User: The target is a bacterial DUF4258 domain-containing protein.

Target sequence: MAFKMDDIKEALKKDKIKWSGHILTRMQQRGIKIKDIINCLSNGEIIEYYEDDYPYPSCLILGDTVDNKSIHVVCALEEDNIWMITAYYPSKSEWLDDLKTRRR

Starting minibinder: NRLRKIFYSFFDKIIRKVENGEPEFSVLKDVGILELAFIRFAKKNGASDEKIDELLEEFDELYNSVEDGKSVEEIEKLLEKIVKLI

Model: All structures and binding effects here are computed and would need confirming by experiment.

User: What does Ala37→Pro do to the binder?

Model: Ala37, in helix 2, rests against the target's Pro55. The edit is a large predicted loss. No reliable binding arrangement emerges, probably because proline lacks a backbone hydrogen-bond donor and disrupts the helix.

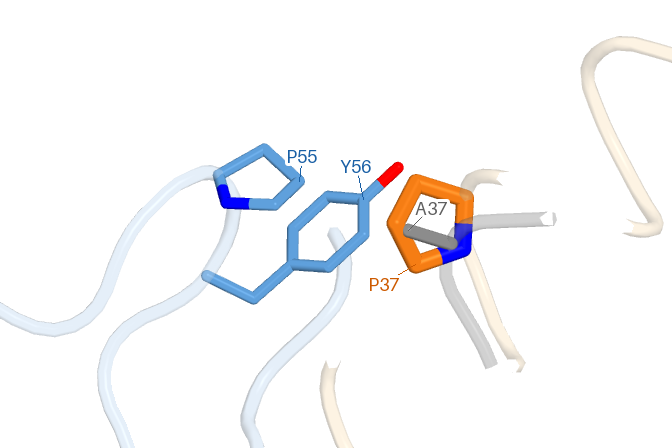
Ala37→Pro near target Pro55 and Tyr56, with the old side chain gray, the new one orange and target residues blue. Each close-up shows one of several predicted models, with close polar atoms joined by dashes; the text counts only contacts that most of the models share.

User: What about Ile6→Leu, Glu24→Arg, Phe25→Trp and Glu67→Gln together?

Model: Ile6 touches target Tyr54 and Pro55, and Phe25 meets target Tyr88, Glu94, Trp95 and Arg102. Glu24 grazes target Arg30, with which Glu67 forms a salt bridge. This mutant is predicted to be harmless but no better. Leu6 keeps its partners, Trp25 stays among aromatic rings, Gln67 hydrogen-bonds to Arg30, and Arg24 makes no lasting contact. The similar contacts may explain the tie.

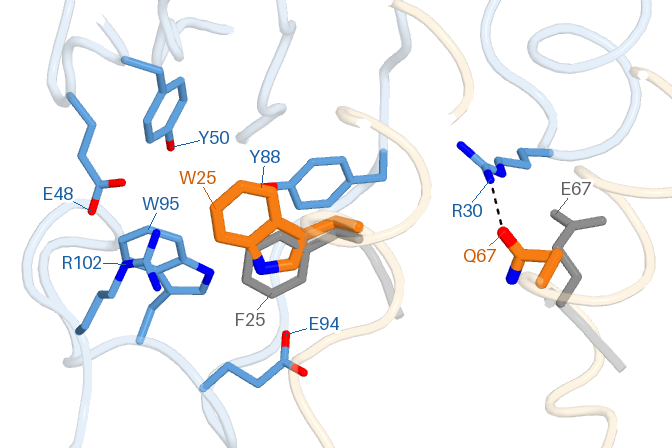
Phe25→Trp and Glu67→Gln, with target Arg30, Tyr50, Tyr88 and Trp95.

User: And Glu35→Ile?

Model: Glu35, in helix 2, pairs with target Arg26. Replacing it is predicted to impair binding severely. Ile35 only brushes target Ile23, suggesting that a hydrophobic side chain poorly replaces the charge pair.

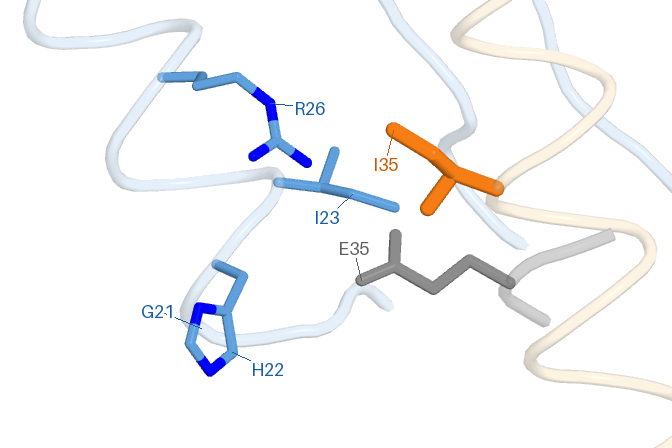
Glu35→Ile, with target His22, Ile23 and Arg26.

User: How does Leu36→Met fare?

Model: Leu36, in helix 2, nestles against target Tyr56, Trp83 and Ile85. Methionine is predicted to be harmful. Its partners are the same, so the contacts don't explain the loss; branched leucine may simply fit better.

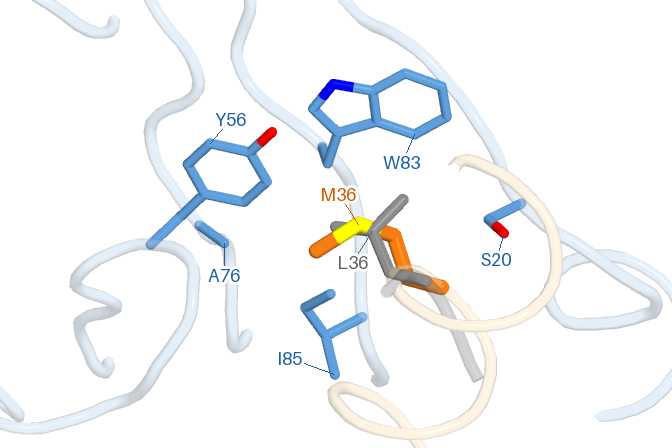
Leu36→Met, with target Tyr56, Trp83 and Ile85.

User: What happens with Leu56→Tyr?

Model: Leu56, in helix 3, lies against target Gly21 and His22. Predicted binding is essentially unchanged. The tyrosine covers the same loop, which apparently has room for a ring.

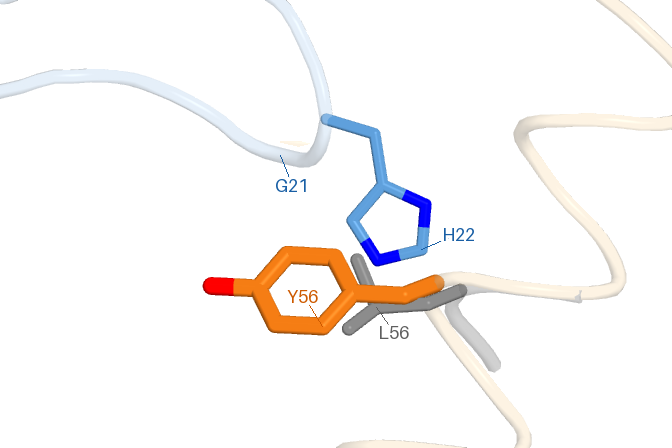
Leu56→Tyr, with target Gly21 and His22.

User: And Arg2→Lys, Ile33→Val, Glu35→Gln and Asp60→Glu?

Model: Arg2 grazes target Tyr54, and Ile33 touches target Ile85. Glu35 and Asp60 pair with target Arg26, and Asp60 also hydrogen-bonds to target His22. The mutant is a predicted loss. Lys2 remains peripheral, the shorter Val33 scarcely reaches Ile85, and both salt bridges disappear. Looser packing and lost charge pairing could each contribute.

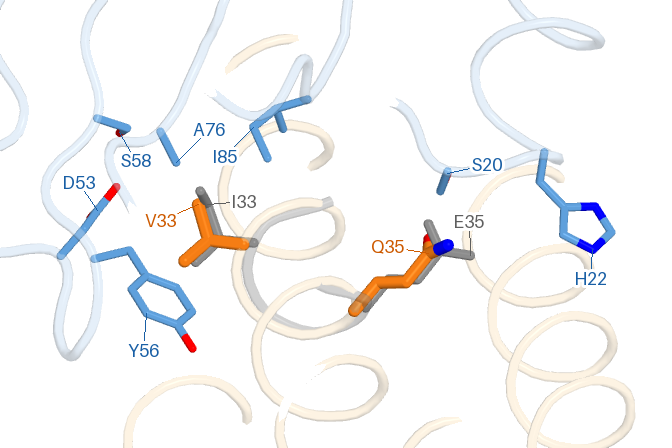
Ile33→Val and Glu35→Gln, with target Ser20, Tyr56 and Ile85.

User: What about Leu56→Ile?

Model: Leucine contacts target Gly21 and His22, and swapping in its isomer is predicted to be harmless, without a gain. Ile56 retains both contacts, so exact shape seems unimportant here.

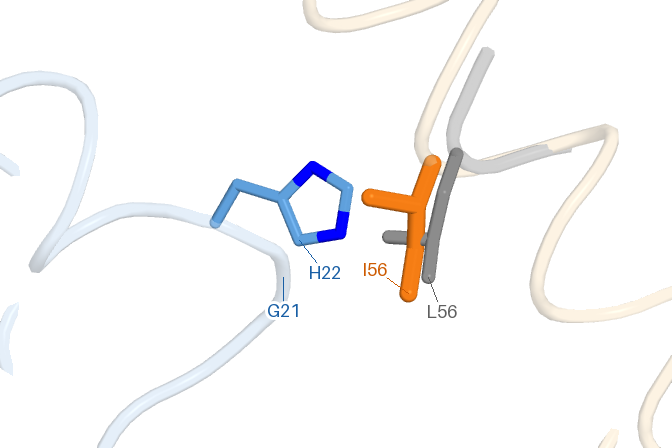
Leu56→Ile, with target Gly21 and His22.

User: And Asp60→Asn?

Model: Asp60, in helix 3, hydrogen-bonds to target His22 and pairs with target Arg26. The edit is predicted to be neutral. Asn60 loses both bonds but still leans on His22, suggesting that this charge is dispensable.

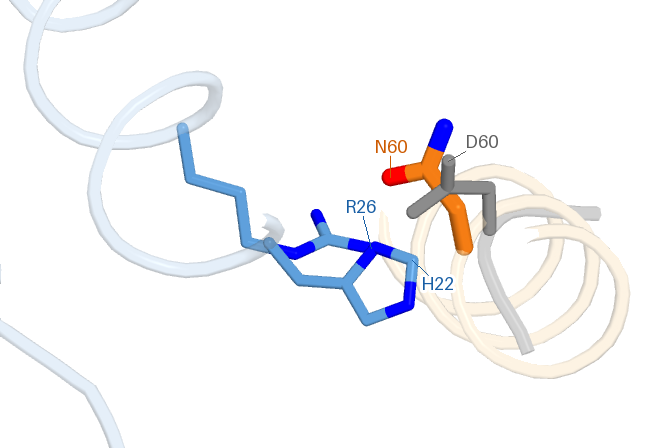
Asp60→Asn, with target His22 and Arg26.

User: How about Leu36→Ala, Ala37→Met, Lys51→Glu and Val72→Pro?

Model: Leu36 meets target Tyr56, Trp83 and Ile85, and Ala37 meets target Pro55; the other two lack stable target contacts. The combination is predicted to be very harmful, and no dependable complex emerges. Lost hydrophobic packing, crowding at position 37 or a proline in helix 4 could be responsible.

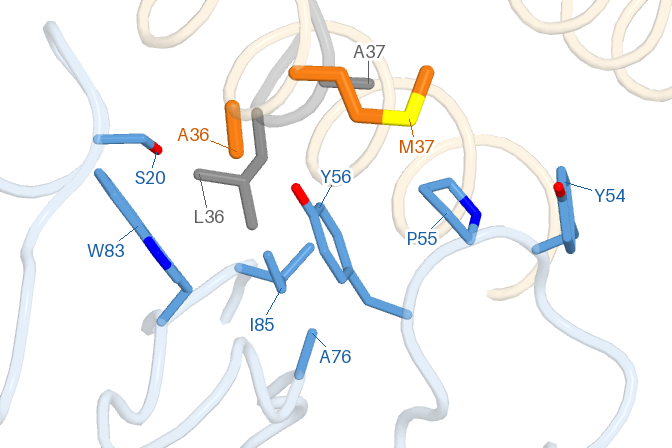
Leu36→Ala and Ala37→Met, with target Pro55, Tyr56, Trp83 and Ile85.

User: What does Lys29→Phe do?

Model: Lys29, in helix 2, lies along target Tyr50 and Val74 and pairs with target Asp53. The predicted loss is large, and the binder's placement becomes uncertain. Lysine probably suits this site by offering both a nonpolar stem and a positive tip.

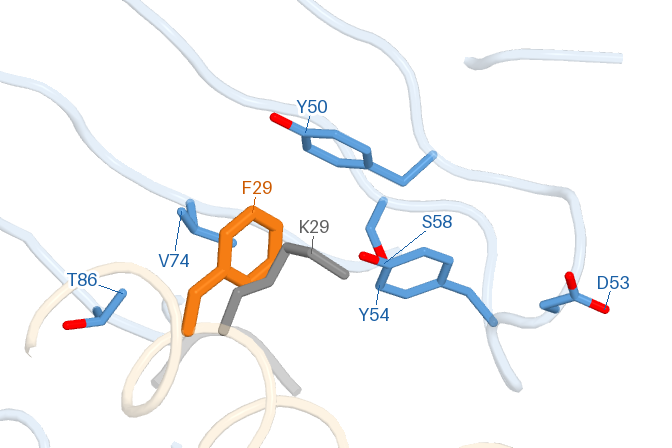
Lys29→Phe, with target Tyr50, Asp53 and Val74.

User: And Phe10→Tyr?

Model: Phe10, in helix 1, rests on target Tyr54. The edit is predicted to improve binding. Tyr10 keeps that contact and hydrogen-bonds to Tyr54's backbone, so the added hydroxyl apparently outweighs a lost salt bridge between binder Lys13 and target Asp53. This mutant replaces the starting sequence as the best design so far.

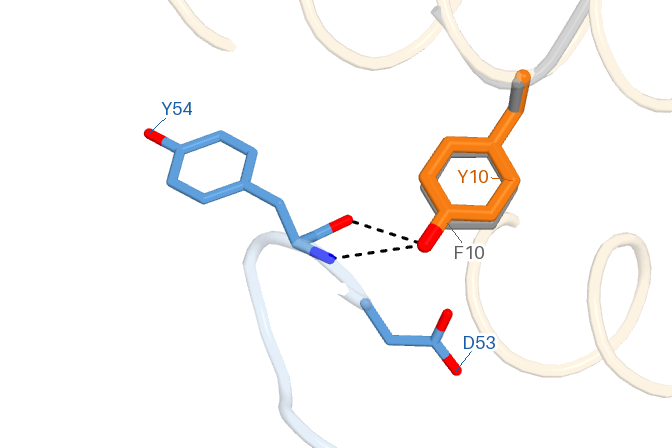
Phe10→Tyr, with target Asp53 and Tyr54.

User: Building on that, what about Phe25→Leu?

Model: Phe25, in helix 2, sits among target Tyr88, Glu94, Trp95 and Arg102. Leucine is predicted to be harmful. It reaches only Tyr88, so spanning this patch likely takes a broad ring.

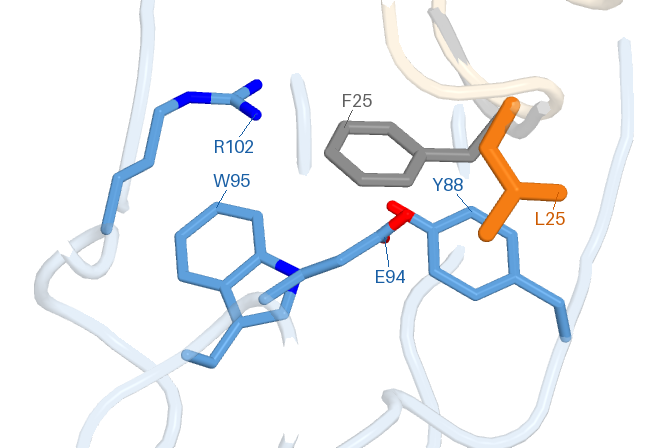
Phe25→Leu, with target Tyr88, Glu94, Trp95 and Arg102.

User: And Pro23→Ala, Lys29→Phe, Ala37→Met and Glu67→Gln?

Model: The loop residue Pro23 touches target Glu94, and Ala37 touches target Pro55. Lys29 and Glu67 pair with target Asp53 and Arg30, respectively. Together the edits give a large predicted loss. Ala23 keeps its contact, Phe29 meets target Tyr50, Tyr54 and Val74, and Met37 adds target Tyr56. However, both salt bridges and binder Tyr10's hydrogen bond vanish, and the extra packing seemingly cannot compensate.

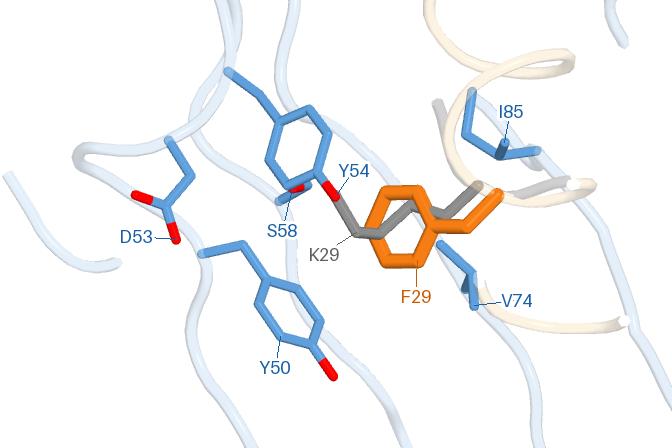
Lys29→Phe, with target Tyr50, Asp53, Tyr54 and Val74.

User: What happens with Ser26→Asp?

Model: Ser26, in helix 2, has no consistent partner on the target. Aspartate is predicted to be helpful, probably through its new salt bridge to target Arg102. Binder Phe25 loses touch with that arginine, while binder Lys13 regains target Asp53. Asp26 joins Tyr10 in the best design so far.

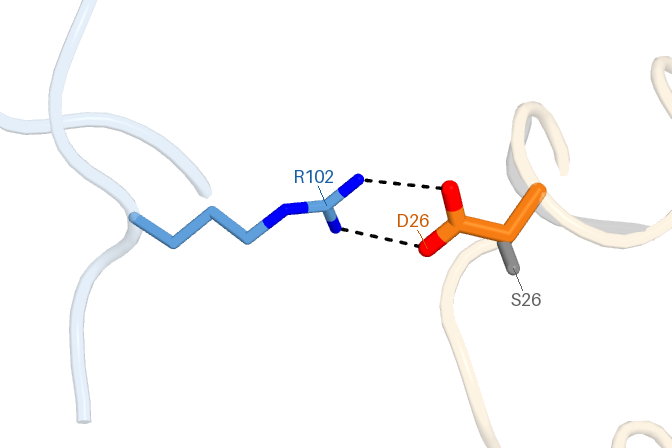
Ser26→Asp, with target Arg102.

User: How about Ile6→Phe, Lys29→Glu, Glu35→Lys and Leu36→Met?

Model: Ile6 touches target Tyr54 and Pro55, Leu36 touches target Tyr56 and Trp83, and Lys29 and Glu35 pair with target Asp53 and Arg26. The mutant is predicted to impair binding greatly, with no trustworthy placement. Both charge reversals would put like charges together, a plausible cause, though neither is tested alone.

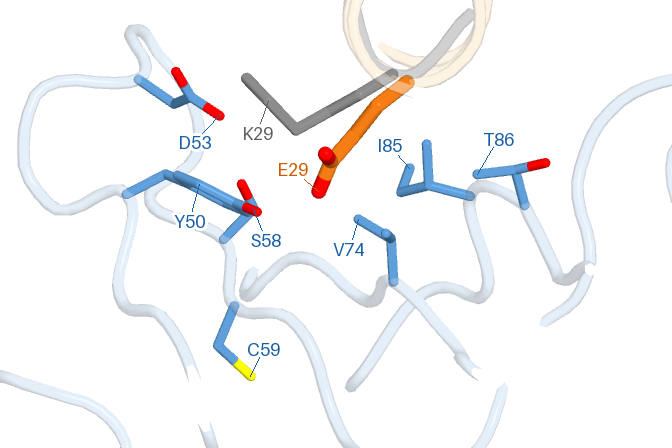
Lys29→Glu overlaid on the earlier design's pose, with target Tyr50, Asp53 and Val74.

User: And Leu28→Glu, Ala37→Pro, Asp60→Glu and Tyr63→Leu?

Model: Leu28 grazes target Arg30, Ala37 meets target Pro55, and Asp60 engages target His22 and Arg26. Tyr63, in helix 3, rests on Arg26 and hydrogen-bonds to Arg30. This set is predicted to be very harmful. Glu28 pairs with both arginines, Glu60 keeps its partners and Leu63 touches His22 and Arg26, but binder Glu35 loses its salt bridge. Pro37 still reaches Pro55, yet is a likely culprit given its effect alone.

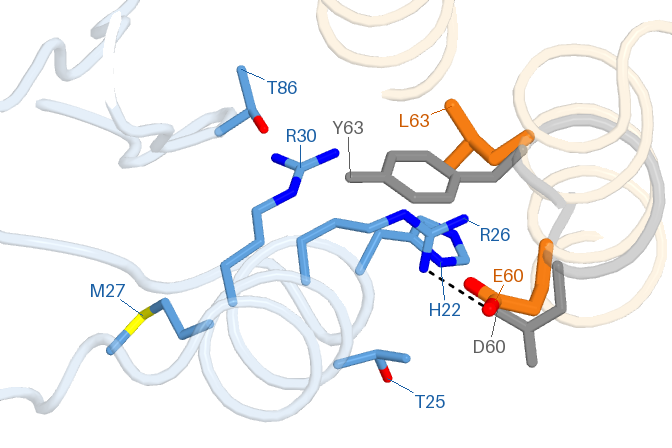
Asp60→Glu and Tyr63→Leu, with target His22, Arg26 and Arg30.

User: What does Asp60→Glu do by itself?

Model: Asp60 bonds to target His22 and Arg26, and lengthening it is a predicted loss. Glu60 merely rests against His22. Asparagine lost the same bonds harmlessly, so the extra length may instead shift the binder, whose Phe25 loses target Glu94 and Trp95.

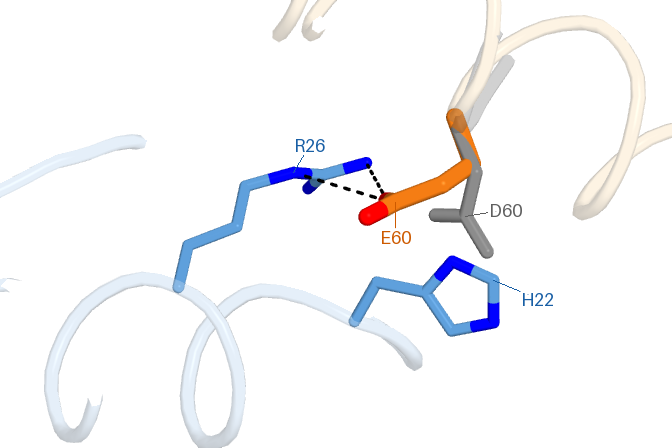
Asp60→Glu, with target His22 and Arg26.

User: And Ser9→His, Asp60→Glu, Tyr63→Leu and Gly69→Lys?

Model: Ser9 in helix 1 and Gly69 in a loop have no regular target partners. Asp60 engages target His22 and Arg26, and Tyr63 engages target Arg26 and Arg30. The mutant is a predicted gain, and all four edits are kept. His9 hydrogen-bonds to the backbone of target Asp52 and takes over binder Tyr10's packing against target Tyr54, while Tyr10 adds a hydrogen bond to target Asp53. Glu60 touches His22, Leu63 touches His22 and Arg26, Lys69 stays unengaged, and binder Glu35 loses its salt bridge. The new helix 1 bonds may drive the gain, but no single edit can be credited.

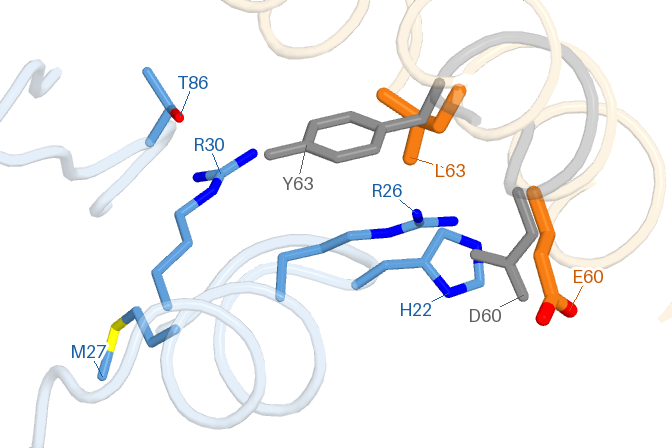
Tyr63→Leu and Asp60→Glu, with target His22, Arg26 and Arg30.

User: Which design is best overall?

Model: That last mutant, carrying Ser9→His, Phe10→Tyr, Ser26→Asp, Asp60→Glu, Tyr63→Leu and Gly69→Lys, is a large predicted gain over the start, with a confidently modelled interface.

Final sequence: NRLRKIFYHYFDKIIRKVENGEPEFDVLKDVGILELAFIRFAKKNGASDEKIDELLEEFEELLNSVEDKKSVEEIEKLLEKIVKLI

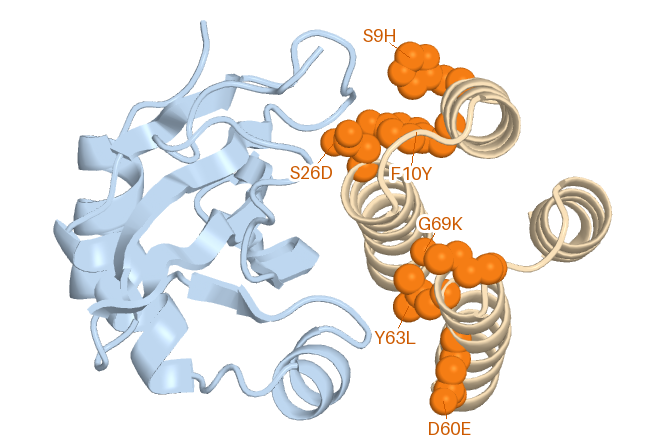
The final complex, with the target pale blue, the binder pale orange and changed side chains as orange spheres.

User: What does this target want from a binder?

Model: The predictions favor an intact helix 2 with a hydrophobic face: an aromatic ring at position 25 against target Tyr88 and Trp95, leucine at 36 against target Tyr56 and Trp83, and probably isoleucine at 33 and alanine at 37. Around these they favor complementary charges, with binder Asp26 facing target Arg102, Lys29 facing target Asp53, and Glu35 near target His22 and Arg26. In helix 1, they favor rings that hydrogen-bond to the target's Asp52–Tyr54 loop, namely Tyr10 and possibly His9.

Helix 3 appears more tolerant, accepting tyrosine or isoleucine at 56 and asparagine at 60, although Glu60 alone is a predicted loss. The predictions argue against proline in helix 2, a smaller side chain at 25, methionine at 36, and hydrophobic or probably charge-reversed replacements at 29 and 35.